# Substitutions in a minibinder against a Spirosoma DinB-like protein

The target was a DinB-like domain-containing protein from Spirosoma, or possibly one domain of it. Its site combined histidine-bearing helices with neighbouring loops and strands.

Target sequence: MTTESTDSTRYPIGLWQSQDAYTIAEIRQLVDQIGTLPDAYALVLTDISAVDLSRQYRPDSWTIQQLVHHVADTHMLHFMRLKNALTAPNTTGVMADVNAWAALSEGQYAPISDSLTLLKGIHQRIAFLVGTLRPDQLAITYYHPGRQRDLTLAQALSVIVWHAEHHLAHIRLALQTD

Starting minibinder, 63 residues: MSEFTPAEQAILAALRRRLEALQREAEAKGGPKHDDNPDAVSIEVAEMAVFIRRVKLYFRSLR

The predicted pose of the binder on its target:
């Protein structure tokens, strides 16, 4: 547990909670959330000004602009990892230095509309892919280097949902912070 | 019942000590601060962890 008074700022919806198993109903709910989350991003970011795009949710955090690009980037990686796990089990995926990615000129200054379009496309493809998997396929594992553990595909889906909601909460905080 | 020979265990132990050293170096530098995971590791730590995983897979394949 961190000792700083900013824990609710860094983790506004708490940490990701691993589950060992998921019911069919839980998987359906996660798939529905995957499908709708890009629309929640688009809604919160409708007509956002350049000043608001530069806002941070805490001192020295990424800006809203960087957060949007980060979510799109990492969810492309998540989608590729899902496909690799289904086609080549026990492989490891590309590791991303997300701080270095966010510091690139594209991460700082590119229009967020491009990443919102990408996020919608990636999430629709994730929702389709996972919605077609059998329970034995959802139990397939792959190694996640950043978390230093194996994840089942069901667990990976829940991480994707948590991660999108986590950064959406950061965006909301940044818009509310004076 | 040991899944690895004593020689394999010694190699893995040395690699784990290197991993721990890299973790301490990353902690001393402040580590990644992207708020996705409080246990997030530097890319150097992640690369060593992947290497150790591959060494284990190789040793298992010798059975």
């Amino acid at each position: 547990m961190t000792t700083e008074s900013t824990d609710s700022t860094r983790y506004p919806i708490g940490l990701w909670q691993s589950q060992d198993a998921y019911t069919i109903a839980e998987i359906r709910q996660l798939v529905d959330q995957i499908g709708t989350l890009p629309d929640a991003y688009a809604l919160v970011l409708t007509d956002i000004s350049a000043v608001d795009l530069s806002r941070q949710y805490r001192p020295d955090s990424w800006t809203i602009q960087q957060l949007v690009h980060h979510v799109a980037d990492t969810h492309m990686l998540h989608f590729m990892r899902l496909k690799n796990a289904l086609t080549a089990p026990n492989t490891t995926g590309v590791m991303a230095d997300v701080n270095a990615w966010a510091a690139l000129s594209e991460g700082q200054y590119a229009p967020i509309s491009d990443s919102l379009t990408l996020l919608k496309g990636i999430h629709q493809r994730i929702a389709f892919l996972v919605g077609t998997l059998r329970p034995d396929q959802l139990a397939i594992t792959y190694y996640h280097p950043g978390r230093q553990r194996d994840l089942t595909l069901a667990q990976a889906l829940s991480v994707i949902v948590w991660h999108a909601e986590h950064h959406l909460a950061h965006i909301r905080l940044a818009l509310q912070t004076d | 019942m040991s899944e690895f020979t004593p020689a394999e265990q010694a190699i893995l132990a040395a690699l784990r000590r290197r991993l721990e050293a890299l973790q301490r170096e990353a902690e001393a530098k402040g580590g990644p601060k992207h708020d996705d995971n409080p246990d997030a590791v530097s890319i150097e730590v992640a690369e060593m962890a992947v290497f150790i995983r591959r060494v284990k897979l190789y040793f298992r394949s010798l059975r």

All structures and binding outcomes here were computed, and none was checked by experiment. Each step altered the reference, meaning the best binder up to that point.

1. N37D with A40V was predicted to leave binding about unchanged, and the starting design remained the reference. In a shifted pose, binder Asp37 hydrogen-bonded to target His70, His163 and His167, and Val40 reached target Val98. Binder Asp36 lost those same histidines, so the bonds had merely changed hands, which probably explained the even result.

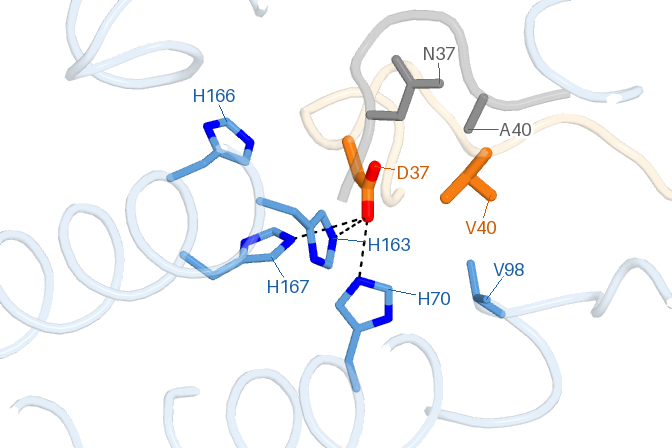
N37D and A40V near target His70, Val98, His163 and His167, with old side chains gray, new ones orange and target residues blue. Dashes in these pictures mark polar contacts in a single prediction; a bond that most other predictions lack is treated as absent in the text.

2. K33R, N37D and R53H together were predicted to strengthen binding and became the reference. The pose shifted: binder Asp37 bonded to target His163, while Asp36 took over from its neighbour Asp35 the salt bridges to target Arg10 and Arg58. Binder Arg33 kept the backbone bond to target Arg58, and His53 stayed against target Tyr143 but lost the bridge to Asp150. No single substitution could be credited.

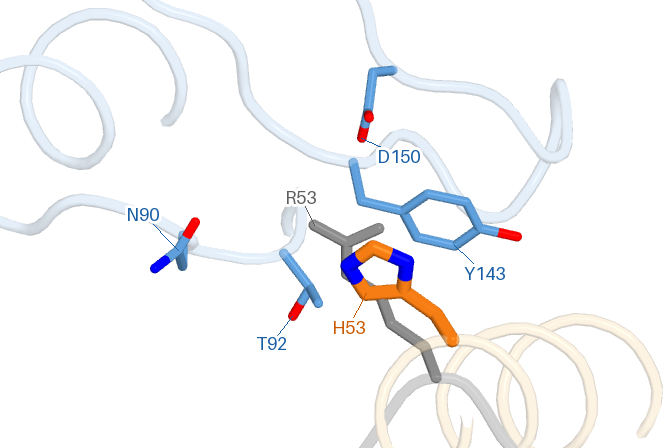
R53H beside target Tyr143 and Asp150.

3. The combination D35G, D36P and D37L was predicted to weaken binding greatly. The binder could not be placed reliably. Removing three carboxylates presumably left it without its hold on the target's arginines and His163.

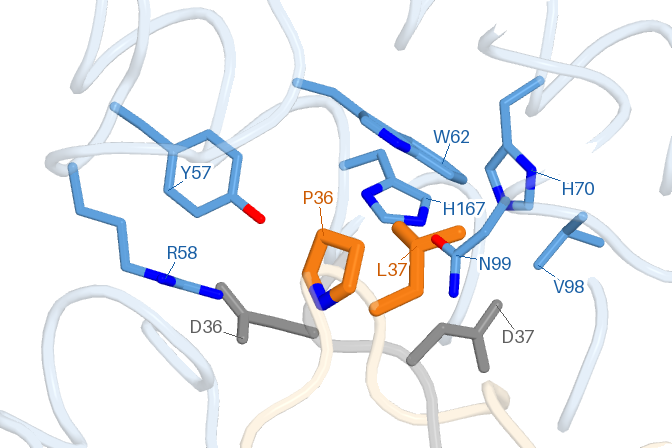
D36P and D37L with target Tyr57, Arg58, His70 and His167.

4. D36F was predicted to weaken binding. Binder Asp36 had bridged to target Arg10 and Arg58 and hydrogen-bonded to Tyr57, whereas phenylalanine lay against target Tyr11 and Leu15. Binder Asp35 picked up Arg10 and Tyr57, but this and the new packing apparently did not replace the original polar network.

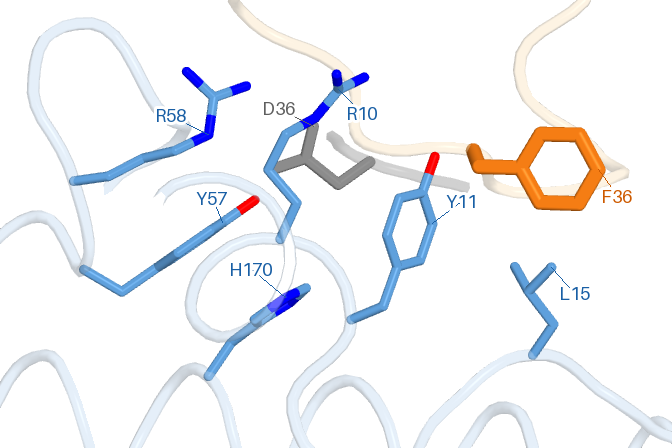
D36F among target Arg10, Tyr11, Leu15 and Arg58.

5. With L19N, D35E and P38L, predicted binding weakened. Binder Asn19 gained a hydrogen bond to target Gln148, Glu35 bridged to target Arg10, and Leu38 exchanged proline's contact with target Trp162 for Leu15. Binder His34 lost its bond to the backbone of target Asp60. These mixed changes pointed to no single cause.

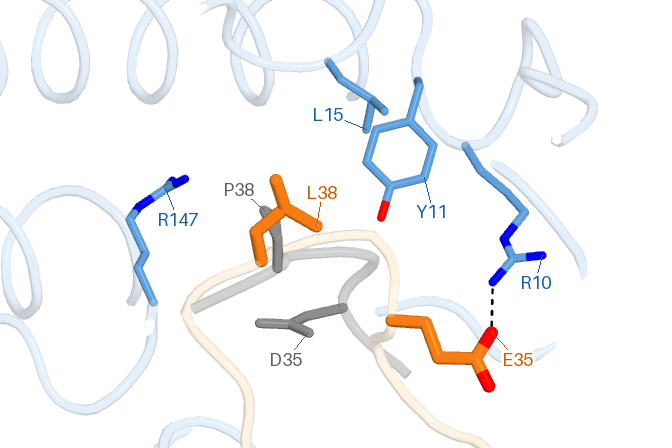
D35E and P38L near target Arg10, Tyr11 and Leu15.

6. A46P was predicted to weaken binding, and no trustworthy pose emerged. Ala46 had rested on target Met95 from within the binder's second helix, which proline, lacking an amide hydrogen, probably distorted.

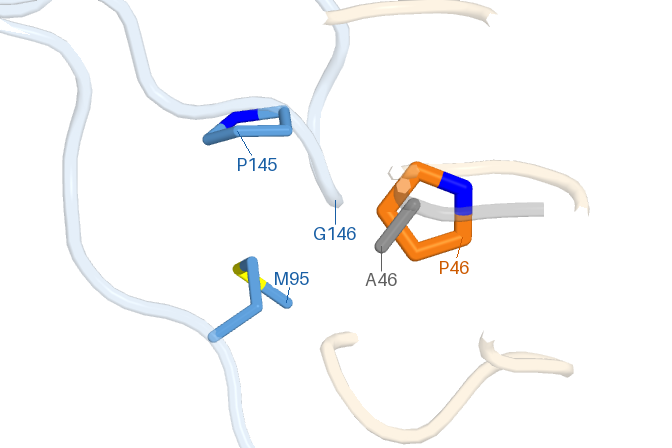
A46P with target Met95, Pro145 and Gly146.

7. Pairing L19E with D36N weakened predicted binding sharply and left the pose uncertain. Leu19, in the binder's first helix, had only grazed target Gln148. The likelier cause was the loss of Asp36's charge between two target arginines, although the substitutions were not separated.

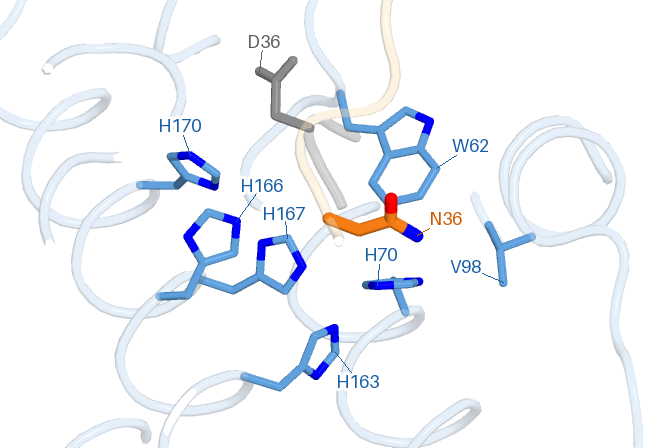
D36N with target His70, His163, His166 and His167.

8. I43M was predicted to strengthen binding and was carried forward. From the binder's second helix, isoleucine had contacted target Ala96 and Asp97; methionine kept both and added Met95. Its longer, unbranched side chain seemed better able to lie along this loop.

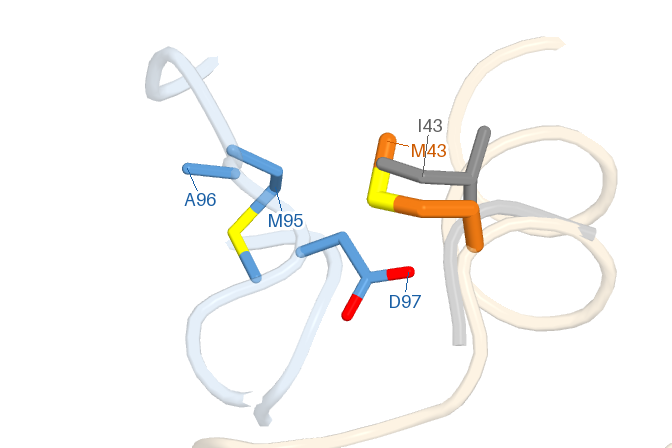
I43M beside target Met95, Ala96 and Asp97.

9. For D39N, the prediction was weaker binding. In the binder's loop, Asp39 had packed against target His144 and formed a salt bridge with Arg147. Asparagine offered only a hydrogen bond to Arg147. Since the two side chains are nearly the same size, the charge probably mattered.

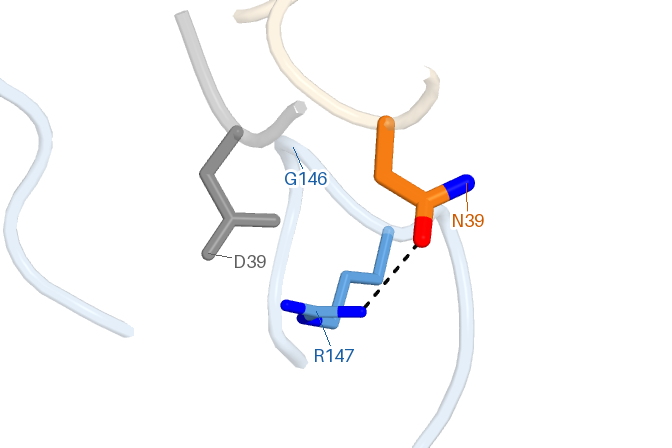
D39N near target Gly146 and Arg147.

10. D39E with H53F was predicted to strengthen binding greatly, and both entered the reference. One methylene longer, binder Glu39 left target Arg147 to bridge with Arg81, hydrogen-bond to His144 and pack against Thr74. Binder Phe53 added target Asn90 and Thr92 to the existing Tyr143 contact, and binder Asp37 gained target His167. Longer reach and broader packing may both have helped, outweighing the approach of binder Arg33 to the like charge of target Arg10.

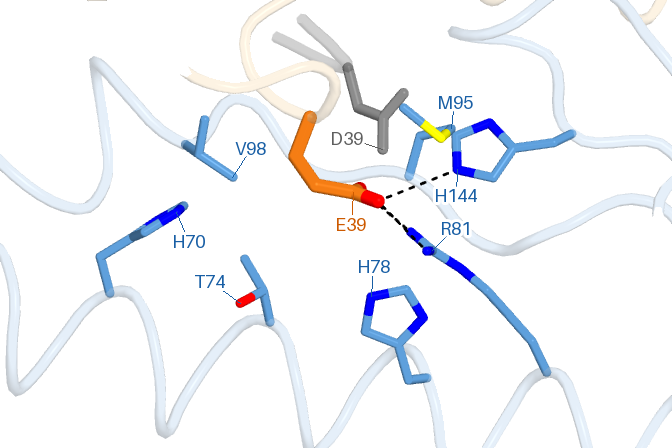
D39E among target Thr74, Arg81 and His144.

11. P38W, A40M and A49Y brought a large predicted weakening, with no dependable pose. Binder Pro38 had sat against target Arg147 and Trp162, and Ala49 against target Tyr143 and Pro145, while Ala40 had made little contact. All three replacements were bulkier, so crowding was plausible.

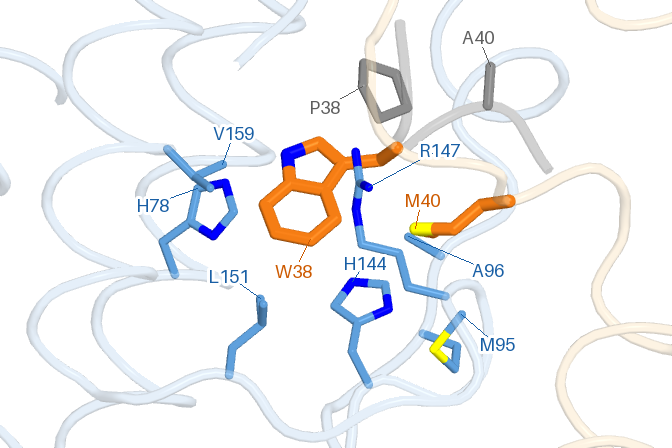
P38W and A40M with target His78, Met95, His144 and Arg147.

12. P38V was predicted to weaken binding. Valine kept target Arg147 and Trp162 and even added Val159, but binder Asp36 ceded its packing with target Arg10 and its bond to Tyr57 to binder Asp35. Proline's rigid ring may have held the acidic loop in register.

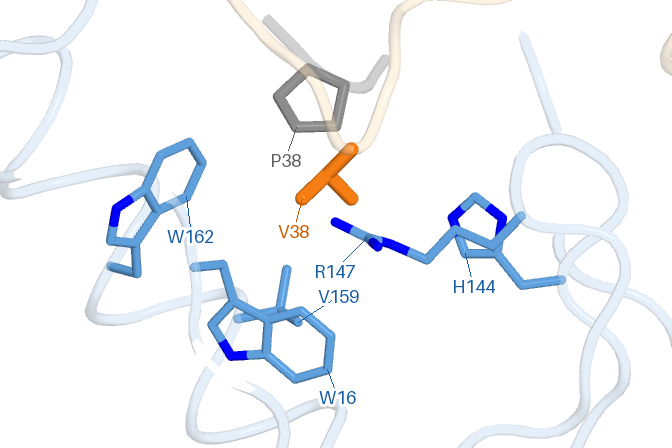
P38V beside target Arg147, Val159 and Trp162.

13. F53S alone was predicted to weaken binding severely. Serine still touched target Tyr143 but lost Asn90 and Thr92, suggesting that a large ring was valuable for spanning the target's strand and loop.

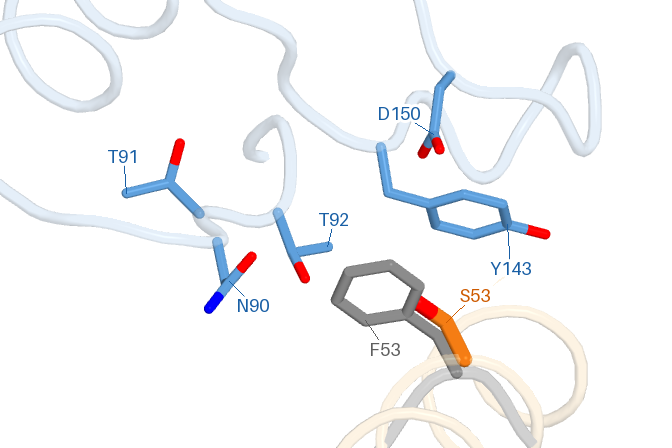
F53S with target Asn90, Thr92 and Tyr143.

14. Predicted binding became much weaker with V41W and R54Q. Tryptophan, like valine, contacted only target Gly146. Glutamine lost the bond from binder Arg54 to the backbone of target Asn90, and binder Val50 came off target Thr92. Either the added bulk or the shorter hydrogen-bond donor could have been responsible.

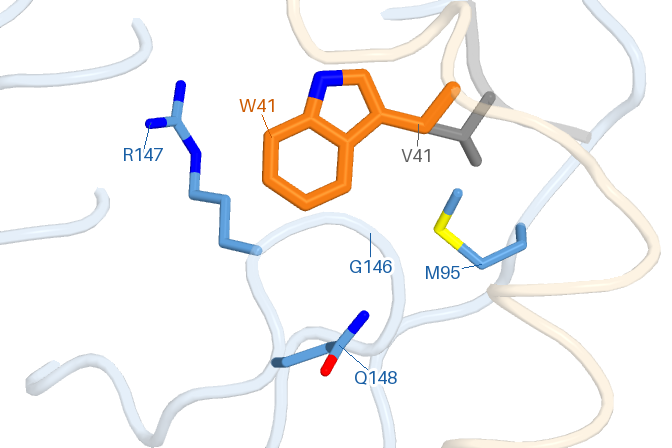
V41W near target Gly146, Arg147 and Gln148.

15. E39R was predicted to weaken binding. Arginine gave up target Thr74, Arg81 and His144 and only brushed Gln148. The pose moved, and binder Asp36 lost its bond to target Tyr57. Repulsion from target Arg81 probably kept the positive side chain out of glutamate's place.

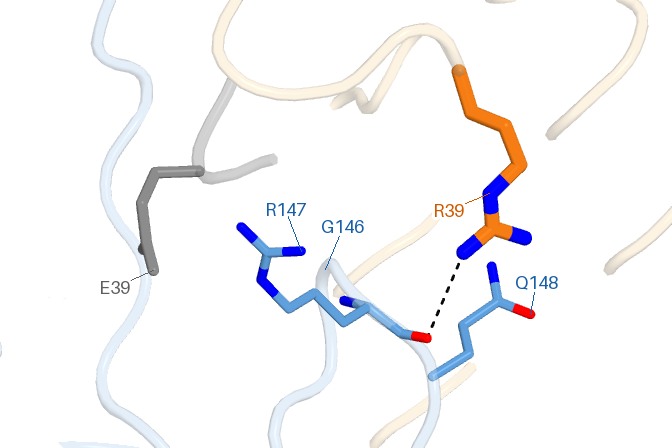
E39R with target Gly146, Arg147 and Gln148.

16. Together, D36F, E39L and V41L were predicted to weaken binding drastically, and the complex could not be modelled with confidence. Hydrophobic side chains had replaced the acids serving target Arg10, Arg58 and Arg81, which likely removed two anchors at once.

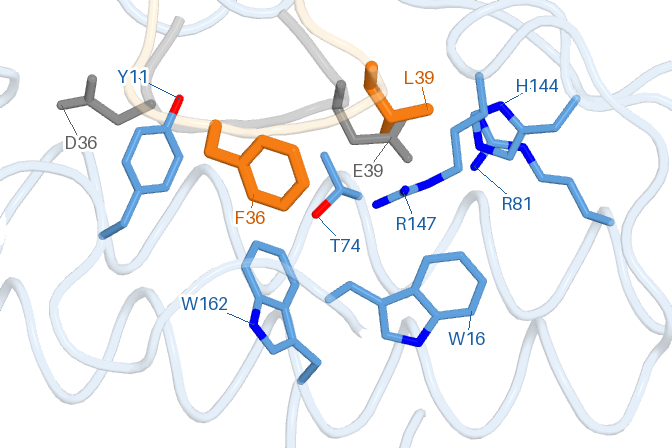
D36F and E39L with target Tyr11, Thr74, Arg81 and His144.

17. M43R with L57E was predicted to weaken binding greatly. Arginine abandoned methionine's packing along target Met95, Ala96 and Asp97, scarcely reaching the last of these. Binder Glu57 kept leucine's contact with target Asn90 and added a hydrogen bond, so position 43 was the more obvious suspect, though it was not isolated.

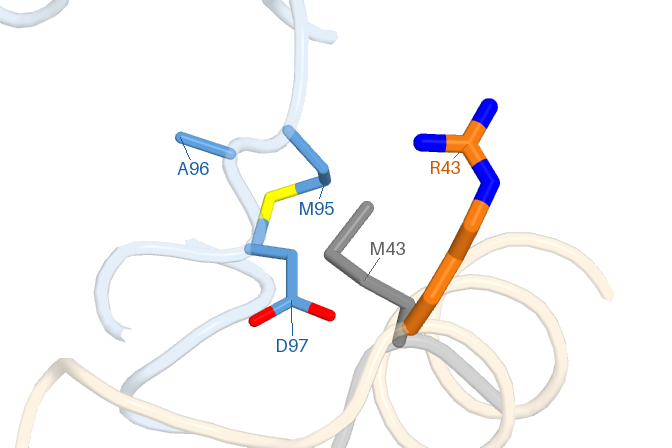
M43R beside target Met95, Ala96 and Asp97.

The best design was the reference from step 10, carrying K33R, N37D, D39E, I43M and R53F, the last by way of histidine. Its interface was modelled with confidence, and it was predicted to bind far more strongly than the starting design.

Final sequence: MSEFTPAEQAILAALRRRLEALQREAEAKGGPRHDDDPEAVSMEVAEMAVFIFRVKLYFRSLR

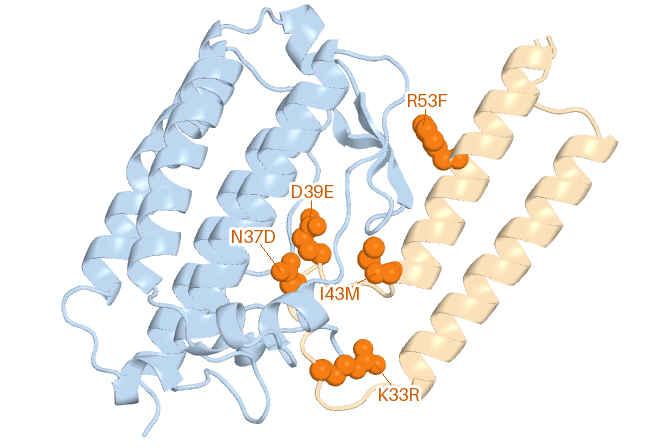
The final complex, with the target pale blue, the binder pale orange and side chains that differ from the start as orange spheres.

The predictions favored an acidic binder loop matched to the target's arginines and histidines. Binder Asp36 faced target Arg10, Tyr57 and Arg58, with binder Asp35 sharing Arg10. Binder Asp37 engaged target His70, His163 and His167, and binder Glu39 reached target Arg81 and His144. Between these acids, proline was preferred at position 38.

Along the binder's second helix, the predictions favored a flexible hydrophobic methionine at 43 against target Met95 to Asp97, and an aromatic phenylalanine at 53 across target Asn90, Thr92 and Tyr143. Support for keeping binder Val41, Ala49 and Arg54 came only from combined substitutions. The changes to avoid, on these predictions, were removing the negative charge at 36 or 39, replacing Pro38, putting proline into the helix at 46, and shrinking Phe53 to a small polar residue.